Target, a PDZ domain-containing protein from Acidipila sp. EB88: MAEFFGVHTRGGLLVTVVNAGSPAANAGLAAGDVIVRASNRPVNSRSALAHAIRIGKGDAIPLAVLRDHREFILTLLPEKRKKF

Starting antibody Fv: VH: EVQLVQSGAEVKKPGESLNISCKASGYNFALYPIAWVRQLPGKGLEWMGIIFALFDFIRYSPSFQGQVTISADKSISTAYLQWRSLKASDSAVYYCARFLGVSGPKILWGRGTLVTVSS VL: QSVLTQPPSVSGAPGQRVTISCAGSSSNIGAGNNVYWYQQLPGTAPKLLIYGSSNRASGVPDRFSGSKSGTSASLAITGLQAEDEADYYCQSYDFKSPTVLVFGTGTKVTVL

Predicted complex (target, then binder):
């Protein structure tokens, strides 16, 4: 999990809290950001994001994010918990 | 193996066009950003711009906006840096580099492409 | 356009310690963004030396160390050796920059 709390909105997933030291914090995600896509899939819920992360199998997850009326791409590197 | 292979050195005249390439292998090209970096003779490293191929998302440093075109072809895992009309002041080494967001150890540099533009 | 400021050059005798400063701002290093250091030997591509502000890349000797505090970062080289003569660049992230990327101005290390 990316270690943040977010709320569904019509425009995407609004980030409300980002835990310090988390993959989300390390990717540069901040409270007030709206995640609109992950790995080229629309995202409007935490479950949609979790699904994108799971499909990525530990590889990088590009996030399209709106901040201060600007679009950024942030690269999320999930924590790897894979066996062996 | 994970690598970035840049196209070979170029000797060009002012006014000519140029397209140099950076071919990625050993990883999923679309998921990682590629940045282009210029190094003028005897000078430091300068960001030119960055591309996230998955989203067709391109951003230029202000000094390079309108001066070059950055693009990518995901089907062959290749990023490009293009000039419509070269100037002598474009003589430099150009690096492509894969960067991972704001964190992480997966930073990878190409070996550079020397571009010489002279009359 | 944002830039991280480094001294143009530093020098030291073999065996000495040198430090390279990397001065940023509240929008980059001061925002808590990680700092990276690259070593560039003459005629070669830059090589990753330090990532995540203080972690050495694979194969980098432990005489290289990185740190950050406030809006600045520092690279220290202890036990200076002739092969350490190179250009060194810090790098961080700045979300006020269109590319999000910001380089240091570069420091030439000379071994006396």
């Amino acid at each position: 999990m990316a270690e943040f709390f977010g709320v569904h909105t019509r425009g995407g997933l609004l980030v409300t809290v980002v835990n310090a030291g988390s993959p989300a914090a390390n990717a540069g995600l901040a409270a007030g950001d709206v995640i609109v896509r992950a790995s080229n899939r629309p995202v409007n819920s935490r479950s949609a994001l979790a699904h994108a992360i799971r499909i990525g199998k530990g590889d990088a997850i590009p996030l399209a994010v709106l901040r201060d009326h600007r679009e950024f791409i942030l690269t999320l590197l999930p924590e790897k918990r894979k066996k062996f | 193996e994970v690598q970035l292979v840049q196209s070979g050195a170029e000797v060009k005249k002012p006014g000519e066009s140029l397209n140099i390439s950076c071919k990625a292998s050993g990883y999923n090209f679309a998921l990682y950003p590629i940045a282009w970096v210029r190094q003028l003779p005897g000078k430091g490293l300068e960001w030119m711009g960055i591309i996230f191929a998955l989203f067709d998302f391109i951003r230029y440093s202000p000094s390079f906006q309108g001066q070059v075109t950055i693009s990518a072809d995901k089907s062959i895992s290749t990023a490009y840096l293009q000039w419509r009309s070269l100037k002598a002041s474009d003589s430099a080494v150009y690096y492509c580099a894969r960067f991972l967001g704001v964190s992480g150890p997966k930073i990878l540099w190409g070996r550079g492409t020397l571009v010489t533009v002279s009359s | 356009q944002s830039v991280l400021t480094q001294p143009p050059s530093v020098s030291g005798a073999p065996g000495q310690r040198v430090t390279i400063s990397c001065a940023g701002s509240s929008s980059n290093i001061g925002a808590g963004n990680n700092v990276y250091w690259y070593q560039q030997l003459p005629g070669t591509a830059p090589k990753l030396l330090i990532y995540g502000s203080s972690n050495r890349a694979s194969g980098v000797p432990d005489r290289f160390s990185g740190s950050k505090s406030g809006t600045s970062a520092s690279l220290a080289i202890t036990g200076l050796q002739a092969e350490d003569e190179a250009d060194y660049y810090c790098q961080s992230y700045d979300f006020k920059s269109p590319t999000v990327l910001v380089f240091g101005t570069g420091t030439k290390v000379t071994v006396l």

The site spans a strand surface including Pro62 and Phe72 to Thr75, a helical patch at Asn26 and Ala27, and loops carrying Ser39, Asn40 and Asp59. Binder residues are prefixed H: (heavy) or L: (light) and numbered sequentially along each chain; unprefixed residues belong to the target. All structures, and all verdicts on whether binding rises, falls or holds, come from computation rather than measurement. The starting Fv is the initial lead.

Q: What do H:Leu54Thr and L:Phe95Leu do?

A: Predicted binding is far weaker. H:Leu54 in CDR-H2 rests against Ser39, Asn40 and Pro62, and L:Phe95 in CDR-L3 against Phe72 and Leu74. Both replacements are smaller and may cover less surface, but the variant cannot be placed reliably.

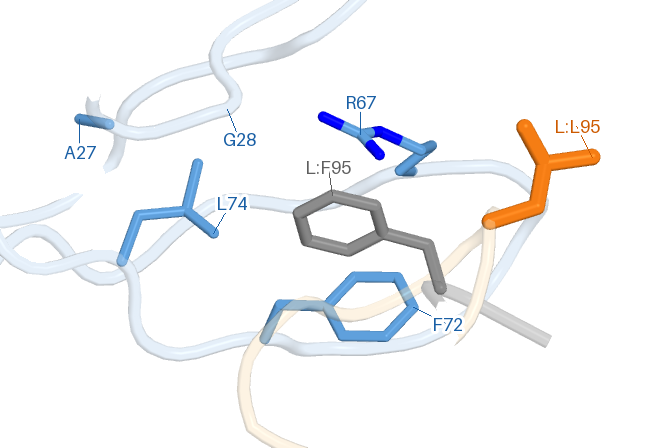
L:Phe95Leu overlaid on the earlier pose near Phe72 and Leu74, with the old side chain gray, the new one orange and target residues blue. Throughout, dashed lines are the polar contacts of just the one model drawn; a bond that most other predictions lack is treated as absent in the text.

Q: How about H:Leu31Phe with H:Leu54Asp?

A: The predicted effect is strongly negative, and no dependable complex emerges. H:Leu31 in CDR-H1 lies against Asp59 and Pro62, where a ring may be too bulky. Aspartate at H:54 would bring charge beside the nonpolar Pro62.

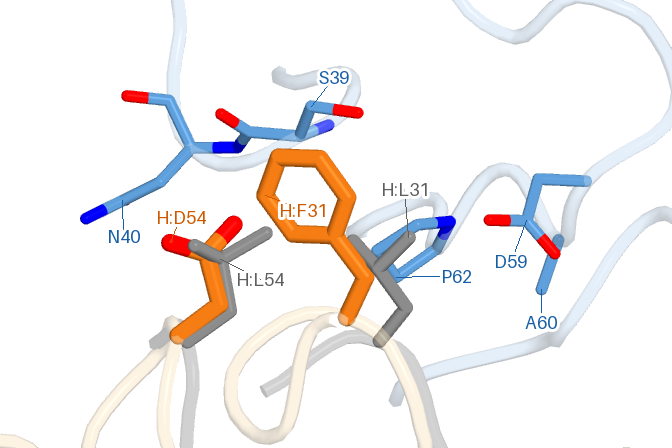
H:Leu31Phe and H:Leu54Asp with Ser39, Asn40, Asp59 and Pro62.

Q: What follows from H:Leu31Lys and H:Phe52Gln?

A: This design is predicted to bind much worse, with its position unresolved. Lysine could in principle pair with Asp59, but the design gives up both the leucine beside Pro62 and the CDR-H2 ring against Ile73.

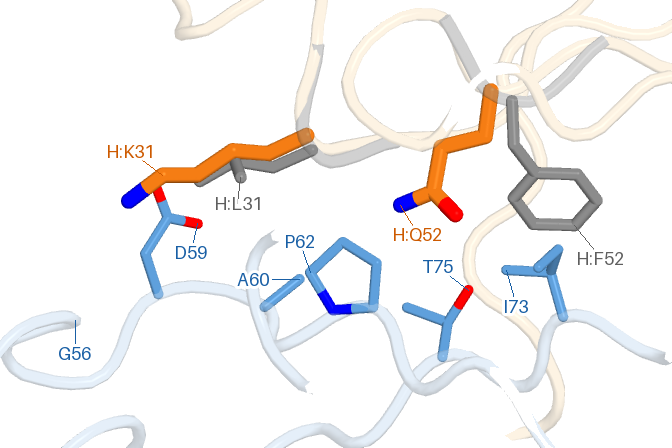
H:Leu31Lys and H:Phe52Gln overlaid on the earlier pose near Asp59, Pro62 and Ile73.

Q: What about H:Phe52His with H:Phe55Tyr?

A: Predicted binding is stronger, and this becomes the current lead. H:His52 keeps a ring against Ile73. H:Tyr55 loses the contact with Leu63 but retains Arg37, Asn40, Pro62, Ala64 and Ile73, and adds hydrogen bonds to the backbone of Ser39, Asn40 and Pro62. Its hydroxyl is a plausible source of the gain, though neither substitution is tested alone.

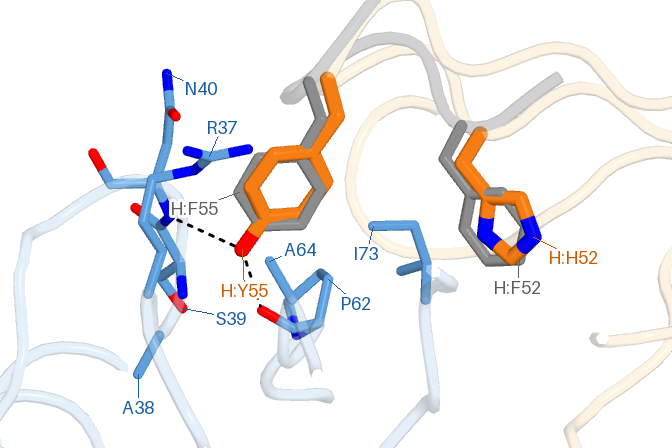
H:Phe55Tyr and H:Phe52His with Ser39, Asn40, Pro62 and Ile73.

Q: How do H:Tyr32His and H:Phe57Leu fare?

A: The pair is far inferior by the score and yields no trustworthy model. In the current lead, H:Tyr32 hydrogen-bonds to Asp59 and touches Ala60, while H:Phe57 covers Phe72 and Ile73. Histidine may be too short to reach Asp59, and leucine lacks an aromatic face.

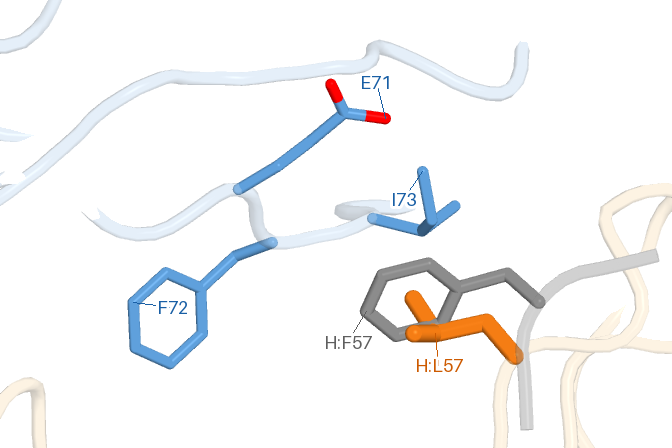
H:Phe57Leu with Glu71, Phe72 and Ile73.

Q: What happens with H:Pro33Leu and H:Ser103Met?

A: Predicted binding is about the same, so the current lead stays. H:Leu33 only grazes Ile73 and Thr75. In CDR-H3, H:Ser103 touches Asn26 and shares a backbone hydrogen bond with it, whereas methionine finds no lasting partner. The binder shifts, with H:Leu31 and H:Tyr32 trading Asp59 for Thr75, which may offset the losses.

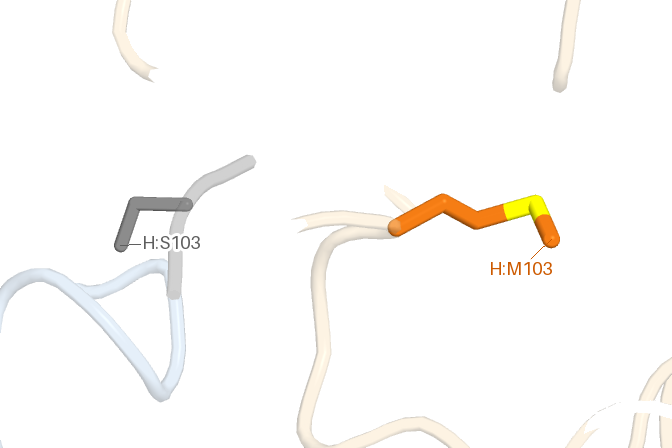
H:Ser103Met with the old binder overlaid on the new pose and no target residue near enough to draw.

Q: What do H:Asn28Gly and H:Leu100Tyr bring?

A: They are predicted to weaken binding. Glycine loses a faint contact with Asp59, and H:Tyr100 meets Thr75 and Leu77 just as leucine does. L:Ser97 even gains Phe72, so the contacts do not explain the decline well.

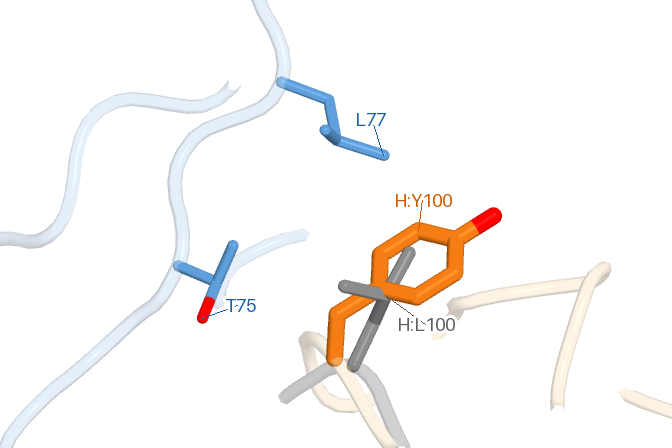
H:Leu100Tyr with Thr75 and Leu77.

Q: What does H:His52Gln do?

A: Its predicted effect is sharply negative, leaving no credible pose. This lone substitution shows that H:52 matters, although its only listed partner is Ile73. Phenylalanine and histidine both serve here, suggesting a need for a flat ring that flexible glutamine cannot meet.

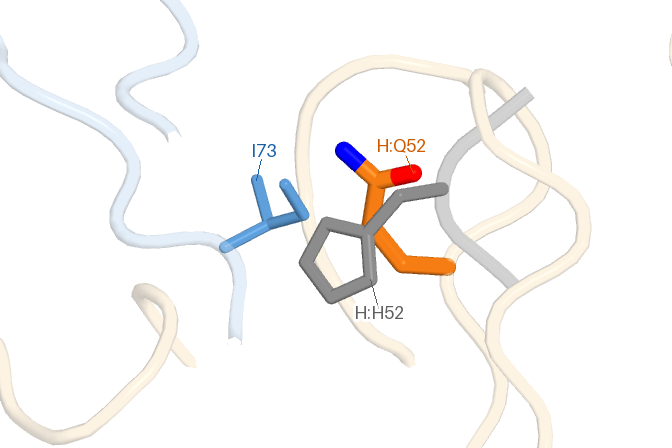
H:His52Gln with Ile73.

Q: How about H:Leu31Ile with H:Ser103Asp?

A: Predicted binding is much weaker, and the binder cannot be positioned with confidence. Isoleucine branches closer to the backbone and may fit Asp59 and Pro62 poorly, while aspartate puts a charge beside Asn26. Either could be responsible.

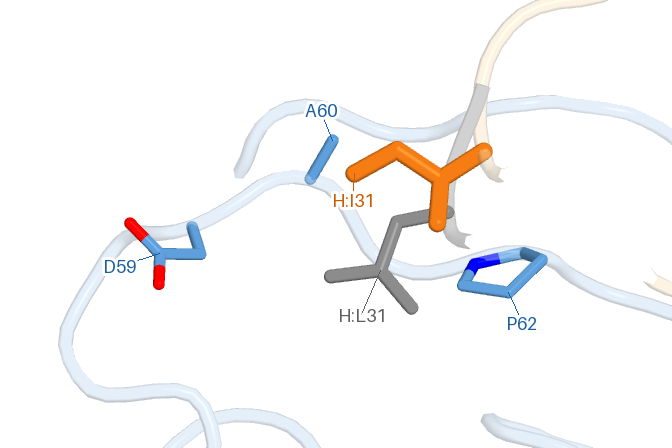
H:Leu31Ile with Asp59, Ala60 and Pro62.

Q: What follows from H:Leu54His and H:Phe57Leu?

A: The design is predicted to bind far worse, with no reliable geometry. It places a polar ring where leucine meets Ser39, Asn40 and Pro62, and removes the phenyl ring from Phe72 and Ile73.

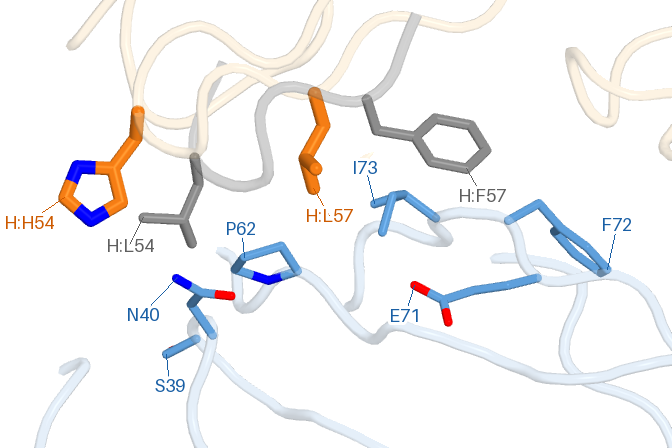
H:Phe57Leu and H:Leu54His with Asn40, Pro62, Phe72 and Ile73.

Q: What about H:Tyr55Lys with H:Phe57Leu?

A: This pair is markedly inferior by the score, and its placement is uncertain. Lysine gives up tyrosine's ring and hydroxyl and would bring positive charge near Arg37. Every design containing H:Phe57Leu so far fares badly, but each has a second substitution that could share the blame.

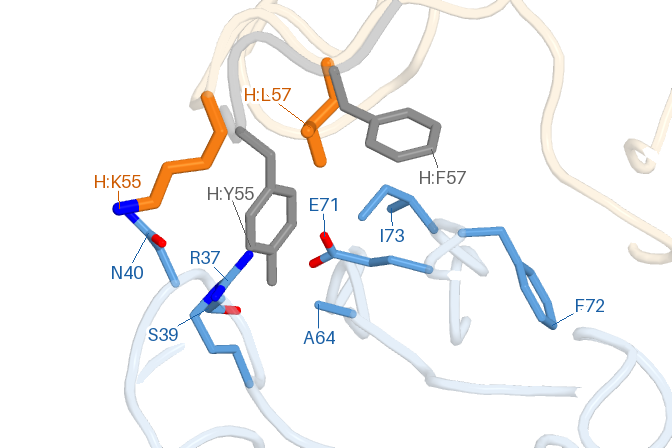
H:Tyr55Lys and H:Phe57Leu overlaid on the earlier pose near Arg37, Asn40, Phe72 and Ile73.

Q: How does H:Val102Pro fare?

A: It is predicted to strengthen binding and joins the current lead. Valine touches Asn26 and Gly28; proline touches Asn26 and Ala27. L:Phe95 gains Phe72, Leu74 and a backbone hydrogen bond to Arg70, while H:Phe57 and L:Pro98 lose Phe72. Proline restricts the backbone and may hold CDR-H3 in a shape suited to the helical patch.

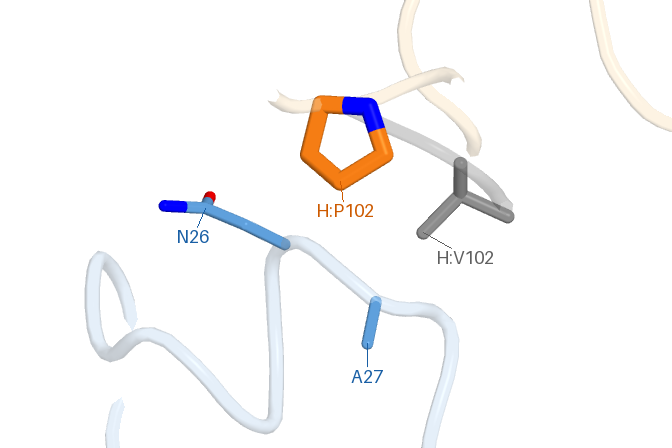
H:Val102Pro with Asn26 and Ala27, the old binder overlaid on the new pose.

Q: What happens with H:His52Ile and H:Leu54Gln?

A: The predicted effect is heavily negative, and no convincing complex forms. Isoleucine removes the ring beside Ile73, and glutamine makes the contact with Pro62 more polar. Both are plausible costs.

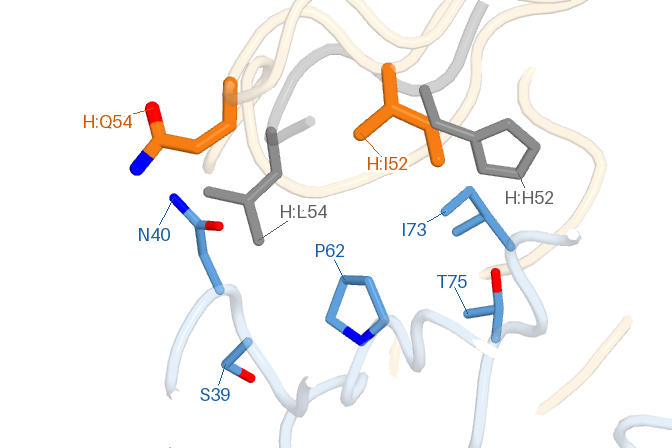
H:Leu54Gln and H:His52Ile overlaid on the earlier pose near Asn40, Pro62 and Ile73.

Q: What do H:Gly104Thr and L:Lys96Tyr bring?

A: The design is superior by the score and becomes the current lead. Glycine has no regular partner, while threonine brushes Asn26 and Leu77. Lysine skims Arg70, and tyrosine skims both Asp68 and Arg70. Elsewhere H:Tyr32 gains Leu77, H:Pro102 gains Gly28 and H:Phe57 trades Glu71 for Phe72, while L:Phe95 loses Phe72 and its bond to Arg70. A stiffer CDR-H3 or less positive charge near Arg70 might help, but the two effects cannot be separated.

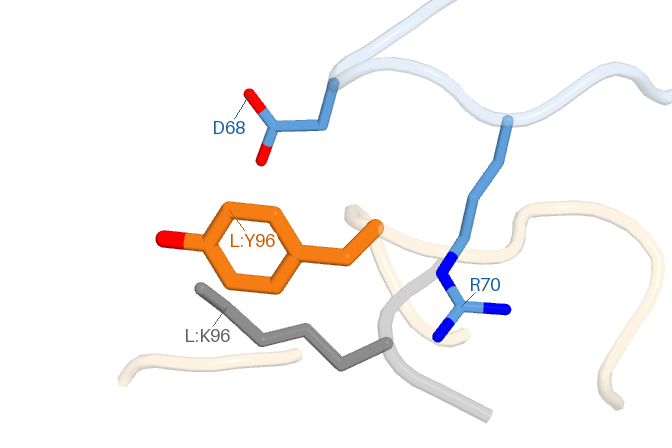
L:Lys96Tyr with Asp68 and Arg70.

Q: How about H:His52Ile with H:Pro102Ile?

A: Predicted binding is far weaker. Yet H:Ile52 still meets Ile73, H:Ile102 keeps Ala27 and Gly28, and both H:Ile102 and H:Ser103 form backbone hydrogen bonds with Asn26. The contacts do not account for the drop; losing the ring at H:52 or proline's rigidity might.

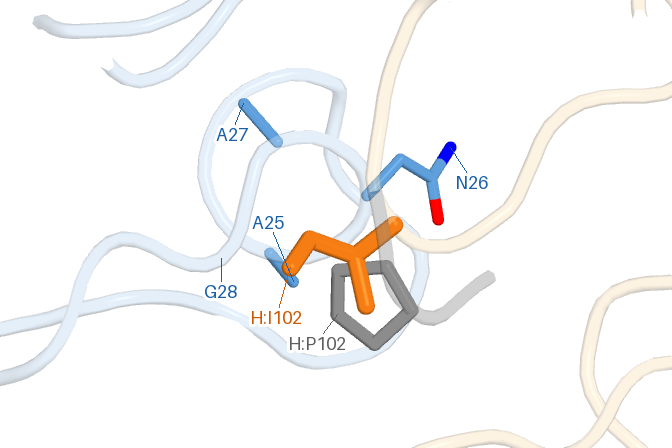
H:Pro102Ile with Asn26, Ala27 and Gly28.

Q: What follows from L:Phe95Arg and L:Thr99Asn?

A: The predicted effect is roughly neutral, and the current lead stays. L:Phe95 now sits against Ala30 and Arg67, with a backbone hydrogen bond to Arg67, and arginine keeps none of this. L:Asn99 turns threonine's glancing contacts into a firmer one with Phe72 and a hydrogen bond to the Ile73 backbone, perhaps compensating.

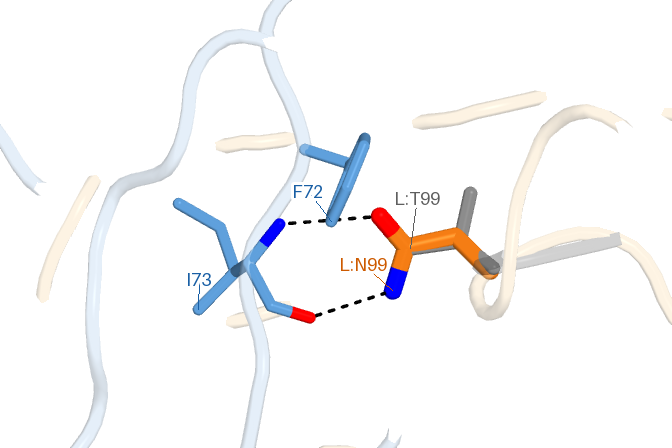
L:Thr99Asn with Phe72 and Ile73.

The best design overall carries H:Phe52His, H:Phe55Tyr, H:Val102Pro, H:Gly104Thr and L:Lys96Tyr. It is predicted to bind far better than the starting Fv, with a confidently modelled interface.

Final sequence: VH: EVQLVQSGAEVKKPGESLNISCKASGYNFALYPIAWVRQLPGKGLEWMGIIHALYDFIRYSPSFQGQVTISADKSISTAYLQWRSLKASDSAVYYCARFLGPSTPKILWGRGTLVTVSS VL: QSVLTQPPSVSGAPGQRVTISCAGSSSNIGAGNNVYWYQQLPGTAPKLLIYGSSNRASGVPDRFSGSKSGTSASLAITGLQAEDEADYYCQSYDFYSPTVLVFGTGTKVTVL

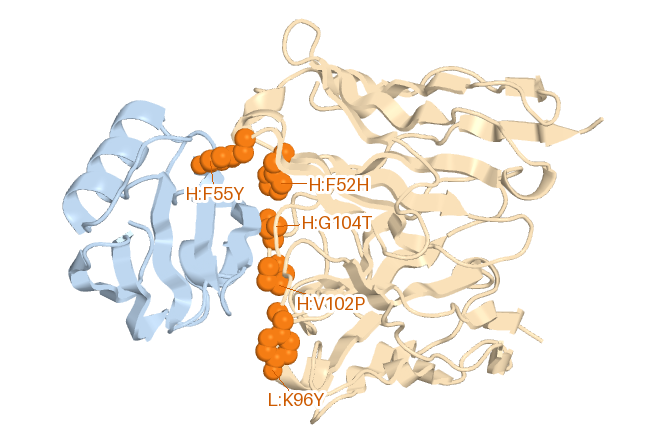
The final complex, with the target pale blue, the binder pale orange and side chains that differ from the start as orange spheres.

Against this target, the predictions favor a ring-rich CDR-H2: histidine or phenylalanine at H:52 against Ile73, tyrosine at H:55 reaching the backbone of Ser39, Asn40 and Pro62, and phenylalanine at H:57 over Phe72 and Ile73. They also favor keeping leucines at H:31 and H:54 beside Pro62, and H:Tyr32 bonded to Asp59, though these positions, like H:55 and H:57, are only changed in pairs.

In CDR-H3, the preferred residues are proline at H:102 against Asn26 to Gly28 and leucine at H:100 against Thr75 and Leu77. H:Thr104 and L:Tyr96 are favored together at the rim, where CDR-L3 appears more adaptable. The clearest thing to avoid is glutamine at H:52. More broadly, the predictions discourage removing the CDR-H2 rings or replacing the leucines beside Pro62, particularly with polar or charged side chains.